# Designing a nanobody against a Terrabacter HPt domain protein

Our target is an HPt domain-containing protein from Terrabacter, and the sequence we use may be just one domain of it. The site is mostly helical, with nonpolar side chains bordered by charged and polar ones. Every structure and outcome here is computed, so all binding effects are predictions, not measurements.

Target sequence: MASDGVVGPVCPGLTVDELDPSALTRLASELESDDLARSIAQTYLRMLDTRLTRAASALERRDEVDAMDVLLSLRVSSATVGLVRLESAVLCVIDAVRRGEPDLARERGDSMLGLAPAARHALRSQLERAAPAAFA

Starting nanobody: QVQLQESGGGLVQAGGSLRLSCAASAASFSIGYFGWYRQAPGKERAAAAAALDGLIAAAADSVKGRFTISRDNAKNTVYLQMNSLKPEDTAVYYCAAKFPGSTGLAYWGQGTQVTVSS

The predicted pose of the binder on its target:
Amino acid sequence: MASDGVVGPVCPGLTVDELDPSALTRLASELESDDLARSIAQTYLRMLDTRLTRAASALERRDEVDAMDVLLSLRVSSATVGLVRLESAVLCVIDAVRRGEPDLARERGDSMLGLAPAARHALRSQLERAAPAAFA
Amino acid sequence: QVQLQESGGGLVQAGGSLRLSCAASAASFSIGYFGWYRQAPGKERAAAAAALDGLIAAAADSVKGRFTISRDNAKNTVYLQMNSLKPEDTAVYYCAAKFPGSTGLAYWGQGTQVTVSS
């Protein structure tokens, strides 16, 4: 139907912003703890590469149960720490798995893995700006 | 309609361990994240630990390395494993949860007493 660049193969709603900077402040307010919000975000960063690799491996093996388990967890945790672009990519992989399109799911999984360096950089940079140790 | 019920509190010697449980009564809804909070006599309530899911969890600096939060989705139950307990850990412990669409921690348990003797 449309062949211009606005409706290409990327999923609808994929944002160009890496990070919603209000997400960690909101989490800290909701947890009533800046310390816990920062620690949760740090744990997210520490585990991100392992979780993305688990997702990609499961997609390659066509293990839909394992893939969905880690993808749903990635979606929720990415949204919570504010990595909105990565969250959108995860949703696109989930969409392909739910449609029964394993080749598309693997391709989108590879694109998702490619977002990891920018996502880590964005969240790490926000944590460094907000580091409470400088104010202790 | 959602009720959280803590259990597992009690009296324990310093250096000992306890595991607190928090069971949710509404099995059909999705829980966004959980926290454990504590209030010592004469003090304001303070966060002890929180988890987003079964993998992304953290404990407050005052209990880091000693307290671990975990979740059993099959039982709609959240746990707080407390090791190497100290008298200053004496408090009423509350679990709390946030669900999608709520503002902040919308559901709180009634609390369970933990007393650590020296």
């Amino acid at each position: 139907m449309a062949s211009d660049g606005v409706v290409g193969p990327v999923c609808p709603g994929l944002t160009v912003d890496e990070l919603d900077p209000s997400a960690l402040t909101r989490l800290a307010s909701e947890l009533e703890s800046d310390d816990l919000a920062r620690s949760i975000a740090q744990t997210y960063l520490r585990m991100l590469d392992t979780r993305l690799t688990r997702a990609a491996s499961a997609l390659e093996r066509r293990d839909e149960v394992d893939a969905m388990d880690v993808l749903l967890s990635l979606r929720v945790s990415s949204a919570t720490v504010g990595l909105v672009r990565l969250e959108s990519a995860v949703l696109c992989v989930i969409d392909a798995v739910r449609r029964g399109e394993p080749d598309l799911a693997r391709e989108r999984g590879d694109s998702m893995l490619g977002l990891a360096p920018a996502a880590r950089h964005a969240l790490r940079s926000q944590l460094e700006r907000a580091a409470p140790a400088a104010f202790a | 309609q959602v009720q959280l019920q803590e259990s597992g509190g009690g009296l324990v010697q310093a250096g000992g361990s306890l595991r607190l449980s928090c069971a949710a009564s509404a099995a059909s809804f999705s829980i966004g994240y959980f926290g454990w909070y504590r209030q010592a006599p004469g003090k304001e309530r303070a966060a002890a630990a929180a988890a987003l899911d079964g993998l992304i969890a953290a404990a407050a600096d005052s209990v880091k390395g000693r307290f671990t939060i975990s979740r059993d989705n099959a039982k709609n139950t959240v746990y707080l494993q407390m090791n190497s307990l100290k008298p200053e850990d004496t408090a009423v412990y509350y679990c709390a949860a946030k669900f999608p669409g709520s503002t902040g921690l919308a559901y709180w348990g009634q609390g369970t007493q933990v007393t650590v003797s020296s």

We number sequentially along each chain, without an antibody numbering scheme. At the start, the binder's CDR2 loop lies against target Ile40, Thr43 and Met47 and reaches across to Ser73, Ser77 and Thr80. Its CDR1, CDR3 and framework meet target Glu30, Leu31 and Glu32.

A script chooses the swaps, all of them in the binder. Each variant is built on the incumbent, the best design so far, and compared with it.

1. We begin with p.Tyr33Phe and p.Ala58Phe. In CDR1, Tyr33 packs against target Leu27 and Leu31 and hydrogen-bonds to Glu30; in CDR2, Ala58 rests on target Ser39 and Ile40. The variant scores far below the starting design, which stays. Phe33 gives up the hydrogen bond and touches target Leu31 and Ile40, while Phe58 extends to target Leu36. A ring may be too bulky at 58, but we cannot separate the two swaps here.

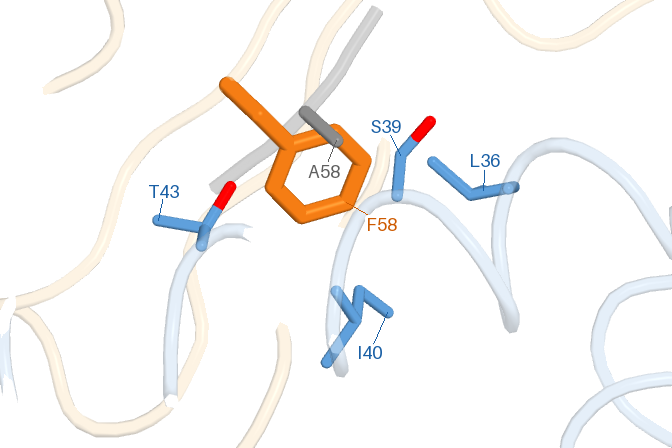
The p.Ala58Phe swap near target Leu36, Ser39, Ile40 and Thr43, with the old side chain gray, the new one orange and target residues blue. The close-ups each come from a single predicted structure, whose polar contacts are dashed; the description keeps to bonds found in a majority of the models.

2. Next is p.Ala106Lys, at a CDR3 position with no steady target contact. The modelled interaction is essentially unchanged, and we keep the incumbent. Lys106 forms a salt bridge with target Glu32 and a hydrogen bond to the Glu30 backbone. Meanwhile binder Tyr33 leaves target Leu27 and shifts its hydrogen bond to the Glu30 backbone, so gains and losses may cancel.

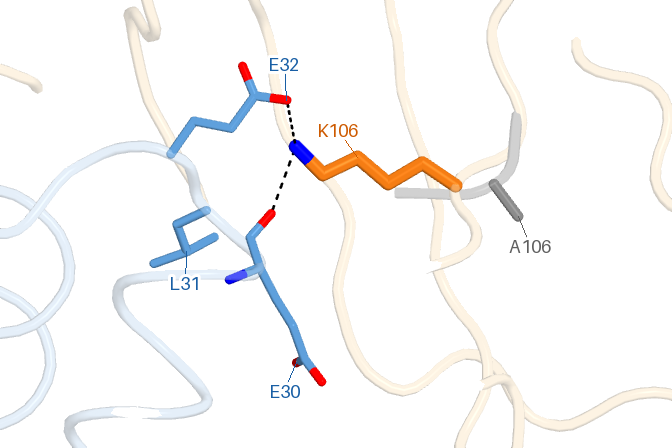
The p.Ala106Lys swap with target Glu30, Leu31 and Glu32.

3. Now we pair p.Gly32Lys with p.Tyr33Phe. Binder Gly32 has no stable partner, and Tyr33 contacts target Leu27, Glu30 and Leu31. The modelled interaction gets stronger, and this becomes the incumbent. Lys32 makes a salt bridge with target Glu30 and lies against Thr80; Phe33 packs on Glu30 and Leu31. Plausibly the lysine takes over the polar role of the tyrosine hydroxyl. The pair wins even though binder Asp53 loses its salt bridge to target Arg51.

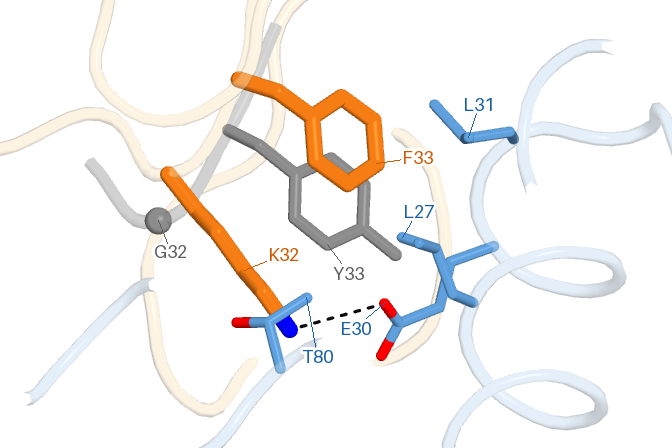
The p.Tyr33Phe and p.Gly32Lys swaps with target Leu27, Glu30, Leu31 and Thr80.

4. We return to p.Ala106Lys, with the alanine still making no steady contact. This time the variant scores above the incumbent and replaces it. Lys106 again engages target Glu32 and the Glu30 backbone, and binder Tyr37 gains packing against Glu32. Why the difference? Perhaps, with phenylalanine at 33, there is no tyrosine hydrogen bond to disturb. The value of a swap can depend on its neighbours.

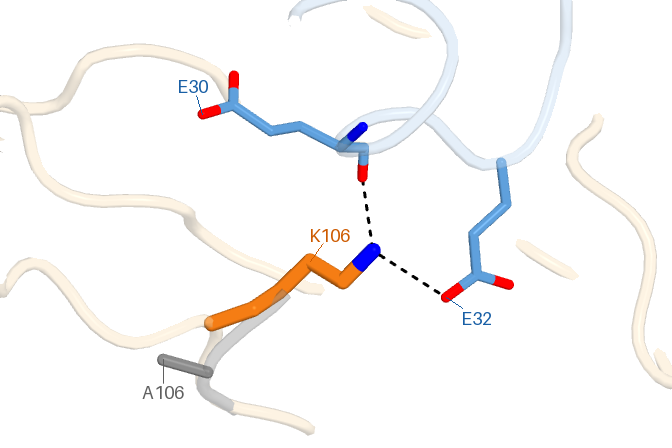
The p.Ala106Lys swap with target Glu30 and Glu32.

5. Consider p.Asp53Met with p.Ala59Tyr, both in CDR2. Asp53 hydrogen-bonds to target Ser73 and packs against it, while Ala59 only grazes target Leu36. The result scores below the incumbent. Met53 touches target Val76 instead, and Tyr59 remains at the margin. The likely cost is the bond to the serine hydroxyl, which methionine is poorly equipped to replace.

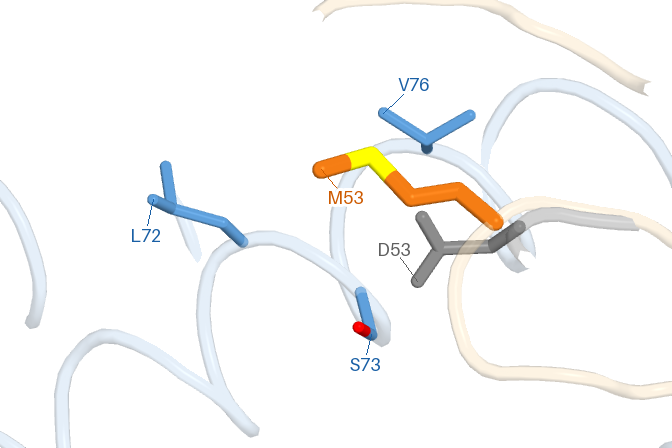
The p.Asp53Met swap with target Leu72, Ser73 and Val76.

6. Here the swaps are p.Leu52Asp and p.Lys98Arg. Leu52 sits against target Ile40 and Thr80, and Lys98, in CDR3, against target Glu30. The modelled interaction gets much weaker. Arg98 adds a salt bridge to Glu30, but Asp52 hardly reaches the target, and binder Lys32 loses its contacts. A carboxylate is costly to shield from water and probably suits this largely nonpolar patch badly, though the arginine may contribute too.

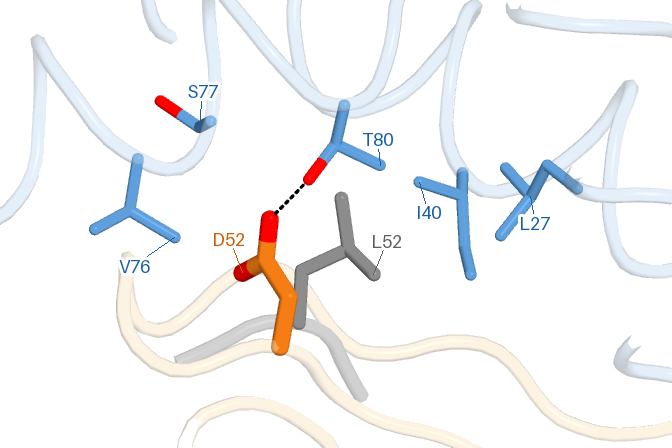
The p.Leu52Asp swap with target Leu27, Ile40, Val76, Ser77 and Thr80.

7. Take p.Ala51Val together with p.Leu52Phe. Ala51 just brushes target Ile40, while Leu52 packs on Ile40 and Thr80. This variant falls far below the incumbent. Val51 finds no steady partner, and Phe52 leaves Ile40 to lie on target Val76, Ser77 and Thr80. Binder Lys32 and Phe33 both lose target Glu30, suggesting that the added bulk displaces the neighbouring CDR1.

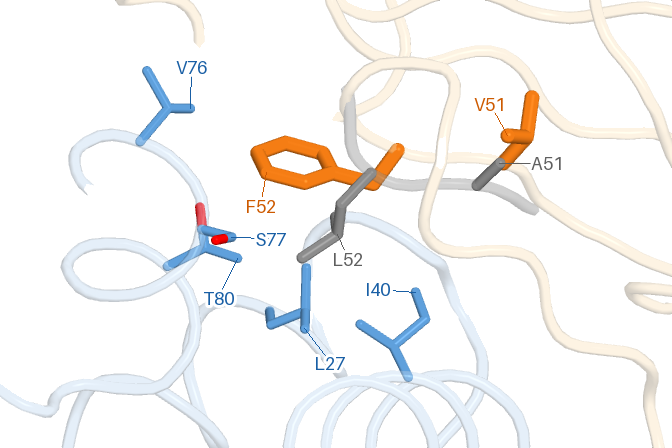
The p.Leu52Phe and p.Ala51Val swaps with target Leu27, Ile40, Val76, Ser77 and Thr80.

8. We come to p.Lys32Arg and p.Asp53Tyr. Binder Lys32 contacts target Glu30 and Thr80, and Asp53 holds target Ser73. The modelled interaction weakens sharply. Arg32 keeps the salt bridge but not the Thr80 packing, and Tyr53 trades Ser73 for Val76. The backbone hydrogen bond from binder Ala57 to target Thr43 also goes, so the large ring may be unseating CDR2, although either swap could be responsible.

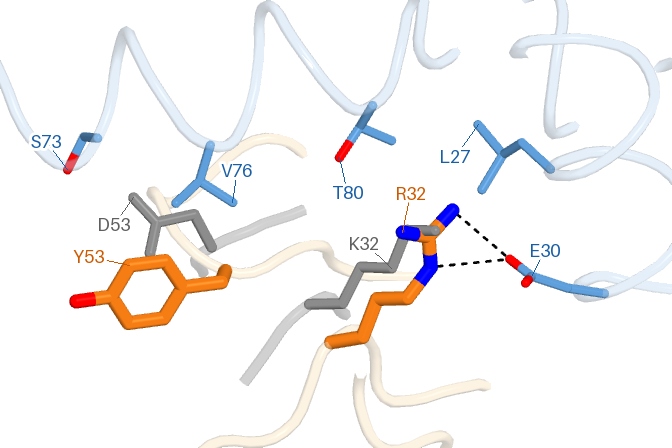
The p.Lys32Arg and p.Asp53Tyr swaps with target Leu27, Glu30, Ser73, Val76 and Thr80.

9. Now a single swap, p.Ile56Gln. This CDR2 isoleucine nestles among target Ile40, Thr43, Tyr44, Met47 and Arg51. The variant scores far below the incumbent. Gln56 retains only Thr43, and binder Lys32 slips off target Thr80. Because nothing else is swapped, we can assign the loss to this position: a polar amide appears to be a poor substitute for branched hydrocarbon in this pocket.

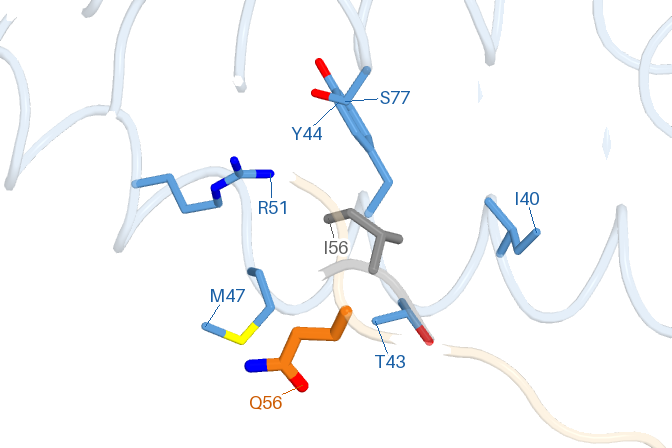
The p.Ile56Gln swap with target Ile40, Thr43, Tyr44, Met47 and Arg51.

10. Two serines come next, p.Asp53Ser and p.Lys98Ser. Asp53 bonds to target Ser73, and Lys98 lies along target Glu30. The modelled interaction gets weaker. Ser53 only skims the target and Ser98 has no steady contact, while binder Lys106 loses its links to target Glu30 and Glu32. Serine may simply be too short at one or both positions.

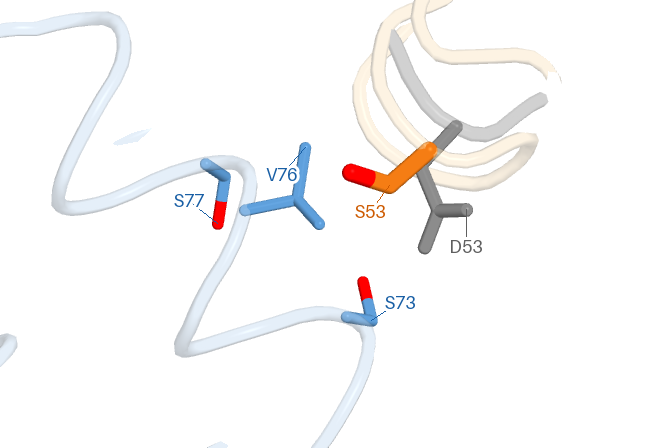
The p.Asp53Ser swap with target Ser73, Val76 and Ser77.

11. What about p.Lys98Gln alone, changing the residue that packs on target Glu30? It scores about level with the incumbent, which stays. Gln98 preserves the packing and adds a hydrogen bond to the same glutamate. A positive charge therefore seems dispensable at 98, at least when a long polar side chain takes its place.

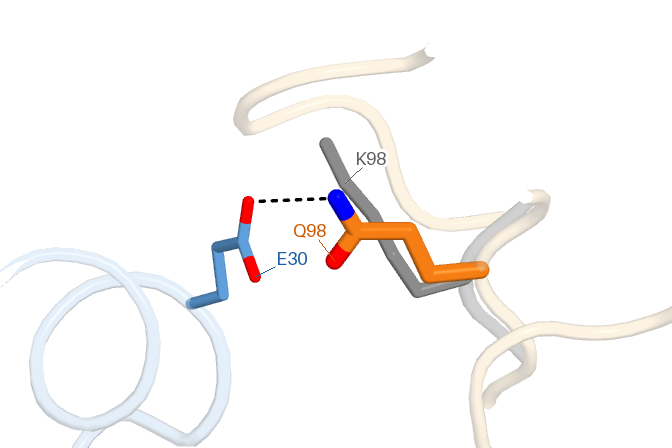
The p.Lys98Gln swap with target Glu30.

12. We now try p.Ala58Phe by itself, where the alanine rests on target Ser39 and Ile40. The variant scores below the incumbent. The binder shifts on the target: Phe58 makes a backbone hydrogen bond to Ser39 but loses the packing, and binder Lys32 and Phe33 come away from target Glu30. The ring seems too large to fit without moving everything else, which may also help explain variant 1.

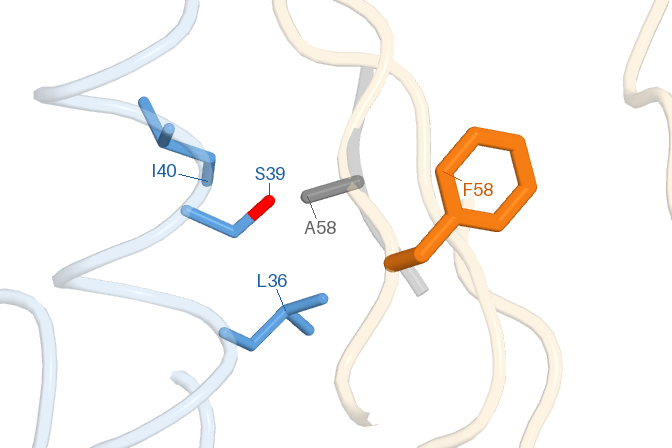
The p.Ala58Phe swap with target Leu36, Ser39 and Ile40.

13. This variant combines p.Phe33Leu and p.Ala50Glu. Phe33 packs against target Glu30 and Leu31, and Ala50 lightly touches target Leu31, Leu36 and Ile40. It scores far below the incumbent. The prediction settles on no reliable binding arrangement, so we have no new contacts to interpret. A charge among those nonpolar residues is a plausible problem, but so is losing the ring.

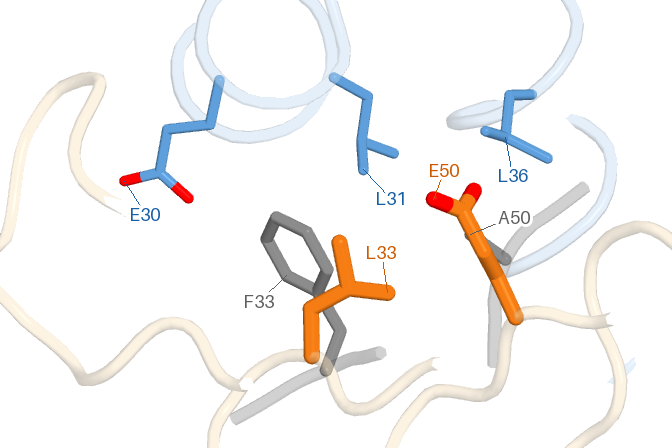
The p.Phe33Leu and p.Ala50Glu swaps with target Glu30, Leu31 and Leu36.

14. We turn to p.Leu55Ile and p.Pro100Leu. Leu55, in CDR2, barely meets target Met47 and Ser73, and Pro100, in CDR3, has no steady contact. The modelled interaction gets stronger, giving us a new incumbent. Ile55 packs against target Met47, and Leu100 reaches target Val76. Both put hydrocarbon against a nonpolar partner, which probably helps, but we cannot divide the credit.

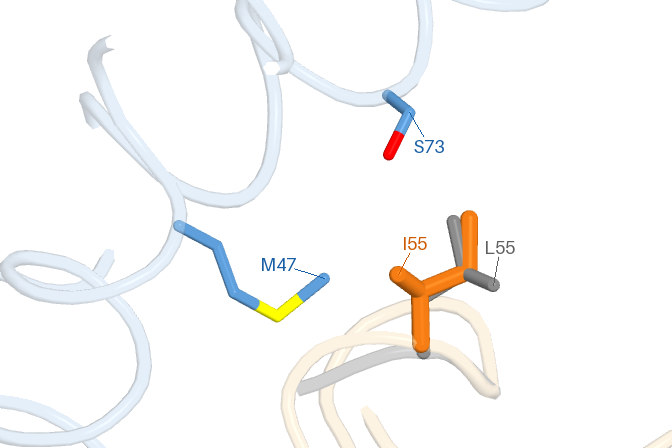
The p.Leu55Ile swap with target Met47 and Ser73.

15. Next, p.Leu100Tyr replaces the leucine that touches target Val76. The modelled interaction stays about the same, and the incumbent remains. Tyr100 makes no steady target contact, so the Val76 packing may matter little. The previous gain could instead come from Ile55 or from removing the proline's constraint on the loop.

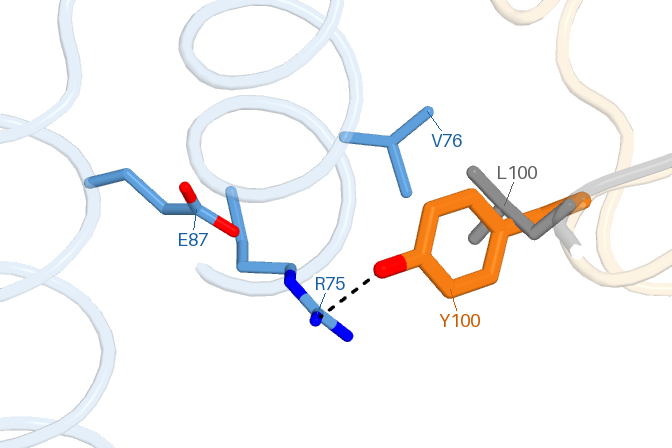
The p.Leu100Tyr swap with target Arg75, Val76 and Glu87.

16. Here we have p.Asp53Asn with p.Ala58Phe. Asp53 bonds to target Ser73, and Ala58 packs on target Ser39 and Ile40. The pair scores far below the incumbent. Asn53 abandons Ser73, touching target Val76 and making a backbone hydrogen bond with Arg51, while Phe58 scarcely touches the target. Binder Ile55 loses target Met47, and Ile56 loses Ile40. Phe58 was unfavorable alone, so the asparagine's share is uncertain.

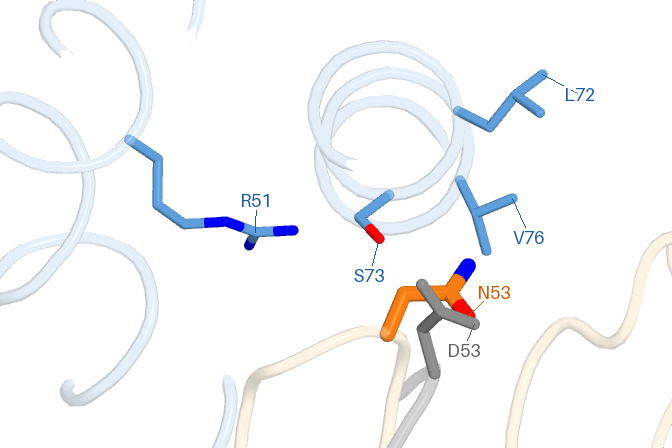
The p.Asp53Asn swap with target Arg51, Leu72, Ser73 and Val76.

17. Now consider p.Ile56Gly and p.Lys98Val. Ile56 fills the target pocket around Ile40, Tyr44 and Met47, and Lys98 contacts target Glu30. The modelled interaction becomes much weaker. Both new residues make only glancing contact; binder Asp53 loses its bond to target Ser73, and Leu52 leaves target Ser77 and Thr80. Emptying the pocket is the likely main cause, in keeping with variant 9.

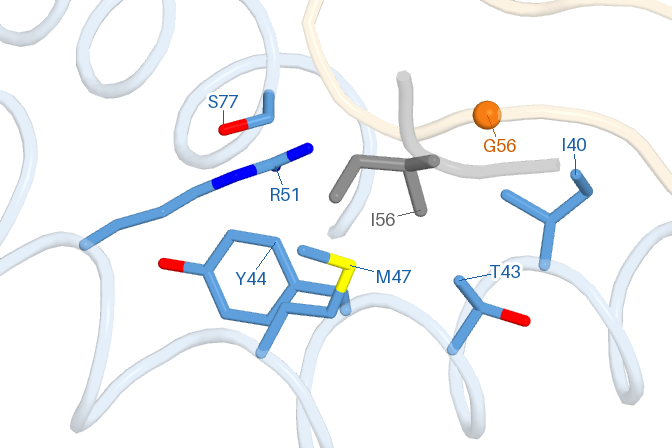
The p.Ile56Gly swap with target Ile40, Thr43, Tyr44, Met47 and Arg51.

18. We take p.Ser30Ile with p.Leu52Val. Binder Ser30, in CDR1, has no steady partner, and Leu52 packs against target Ile40, Ser77 and Thr80. The variant scores on a par with the incumbent, which we retain. Val52 keeps those same partners, and Ile30 only grazes target Arg75 and Val76, although binder Ile55 loses target Met47. A smaller aliphatic residue appears tolerable at 52.

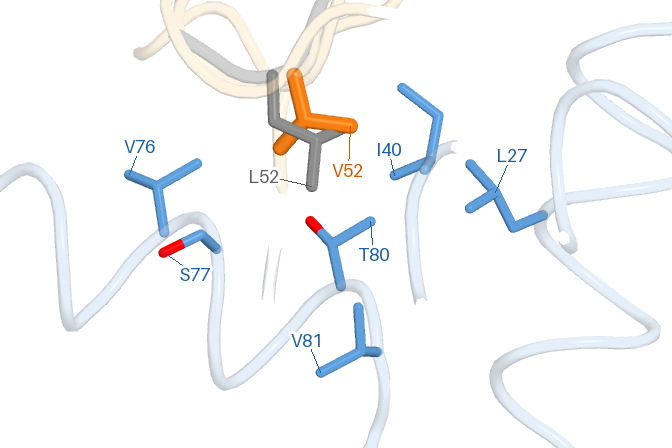
The p.Leu52Val swap with target Leu27, Ile40, Val76, Ser77, Thr80 and Val81.

The best design overall is variant 14, carrying p.Gly32Lys, p.Tyr33Phe, p.Leu55Ile, p.Pro100Leu and p.Ala106Lys. It scores far above the start, and its interface is predicted with confidence.

Final nanobody: QVQLQESGGGLVQAGGSLRLSCAASAASFSIKFFGWYRQAPGKERAAAAAALDGIIAAAADSVKGRFTISRDNAKNTVYLQMNSLKPEDTAVYYCAAKFLGSTGLKYWGQGTQVTVSS

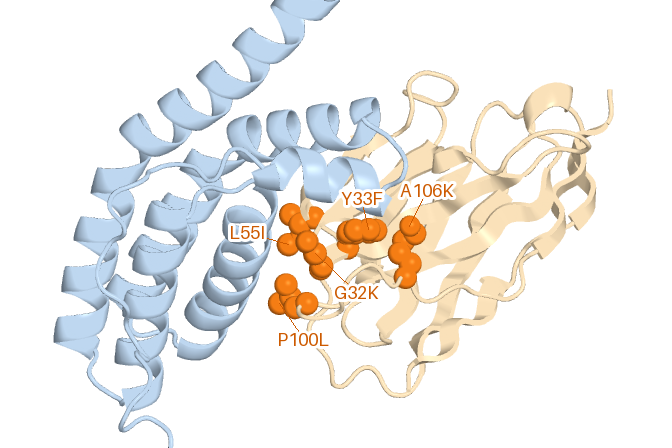
The whole final complex, with the target pale blue, the binder pale orange and side chains that differ from the start as orange spheres.

So what does this target want? The predictions favor a nonpolar CDR2 core: isoleucine at binder position 56 in the pocket around target Ile40, Tyr44 and Met47, leucine or valine at 52, and a small alanine at 58. Beside it, they favor Asp53 bonded to target Ser73; every variant replacing it scores lower, though always with a second swap. Ile55 and Leu100 help as a pair, with 100 also accepting tyrosine.

At the acidic edge, they favor binder Lys32 together with Phe33 against target Glu30 and Leu31, and, in that setting, Lys106 reaching target Glu32. The framework's Tyr37 holds target Leu31, and its Arg45 pairs with Glu32, though neither is varied here. Lysine and glutamine do about equally well at 98.

The predictions argue most clearly against glutamine at 56 and a bulky ring at 58. On the evidence of paired swaps, they also discourage glycine at 56, negative charge at 50 or 52, and large rings at 52 or 53.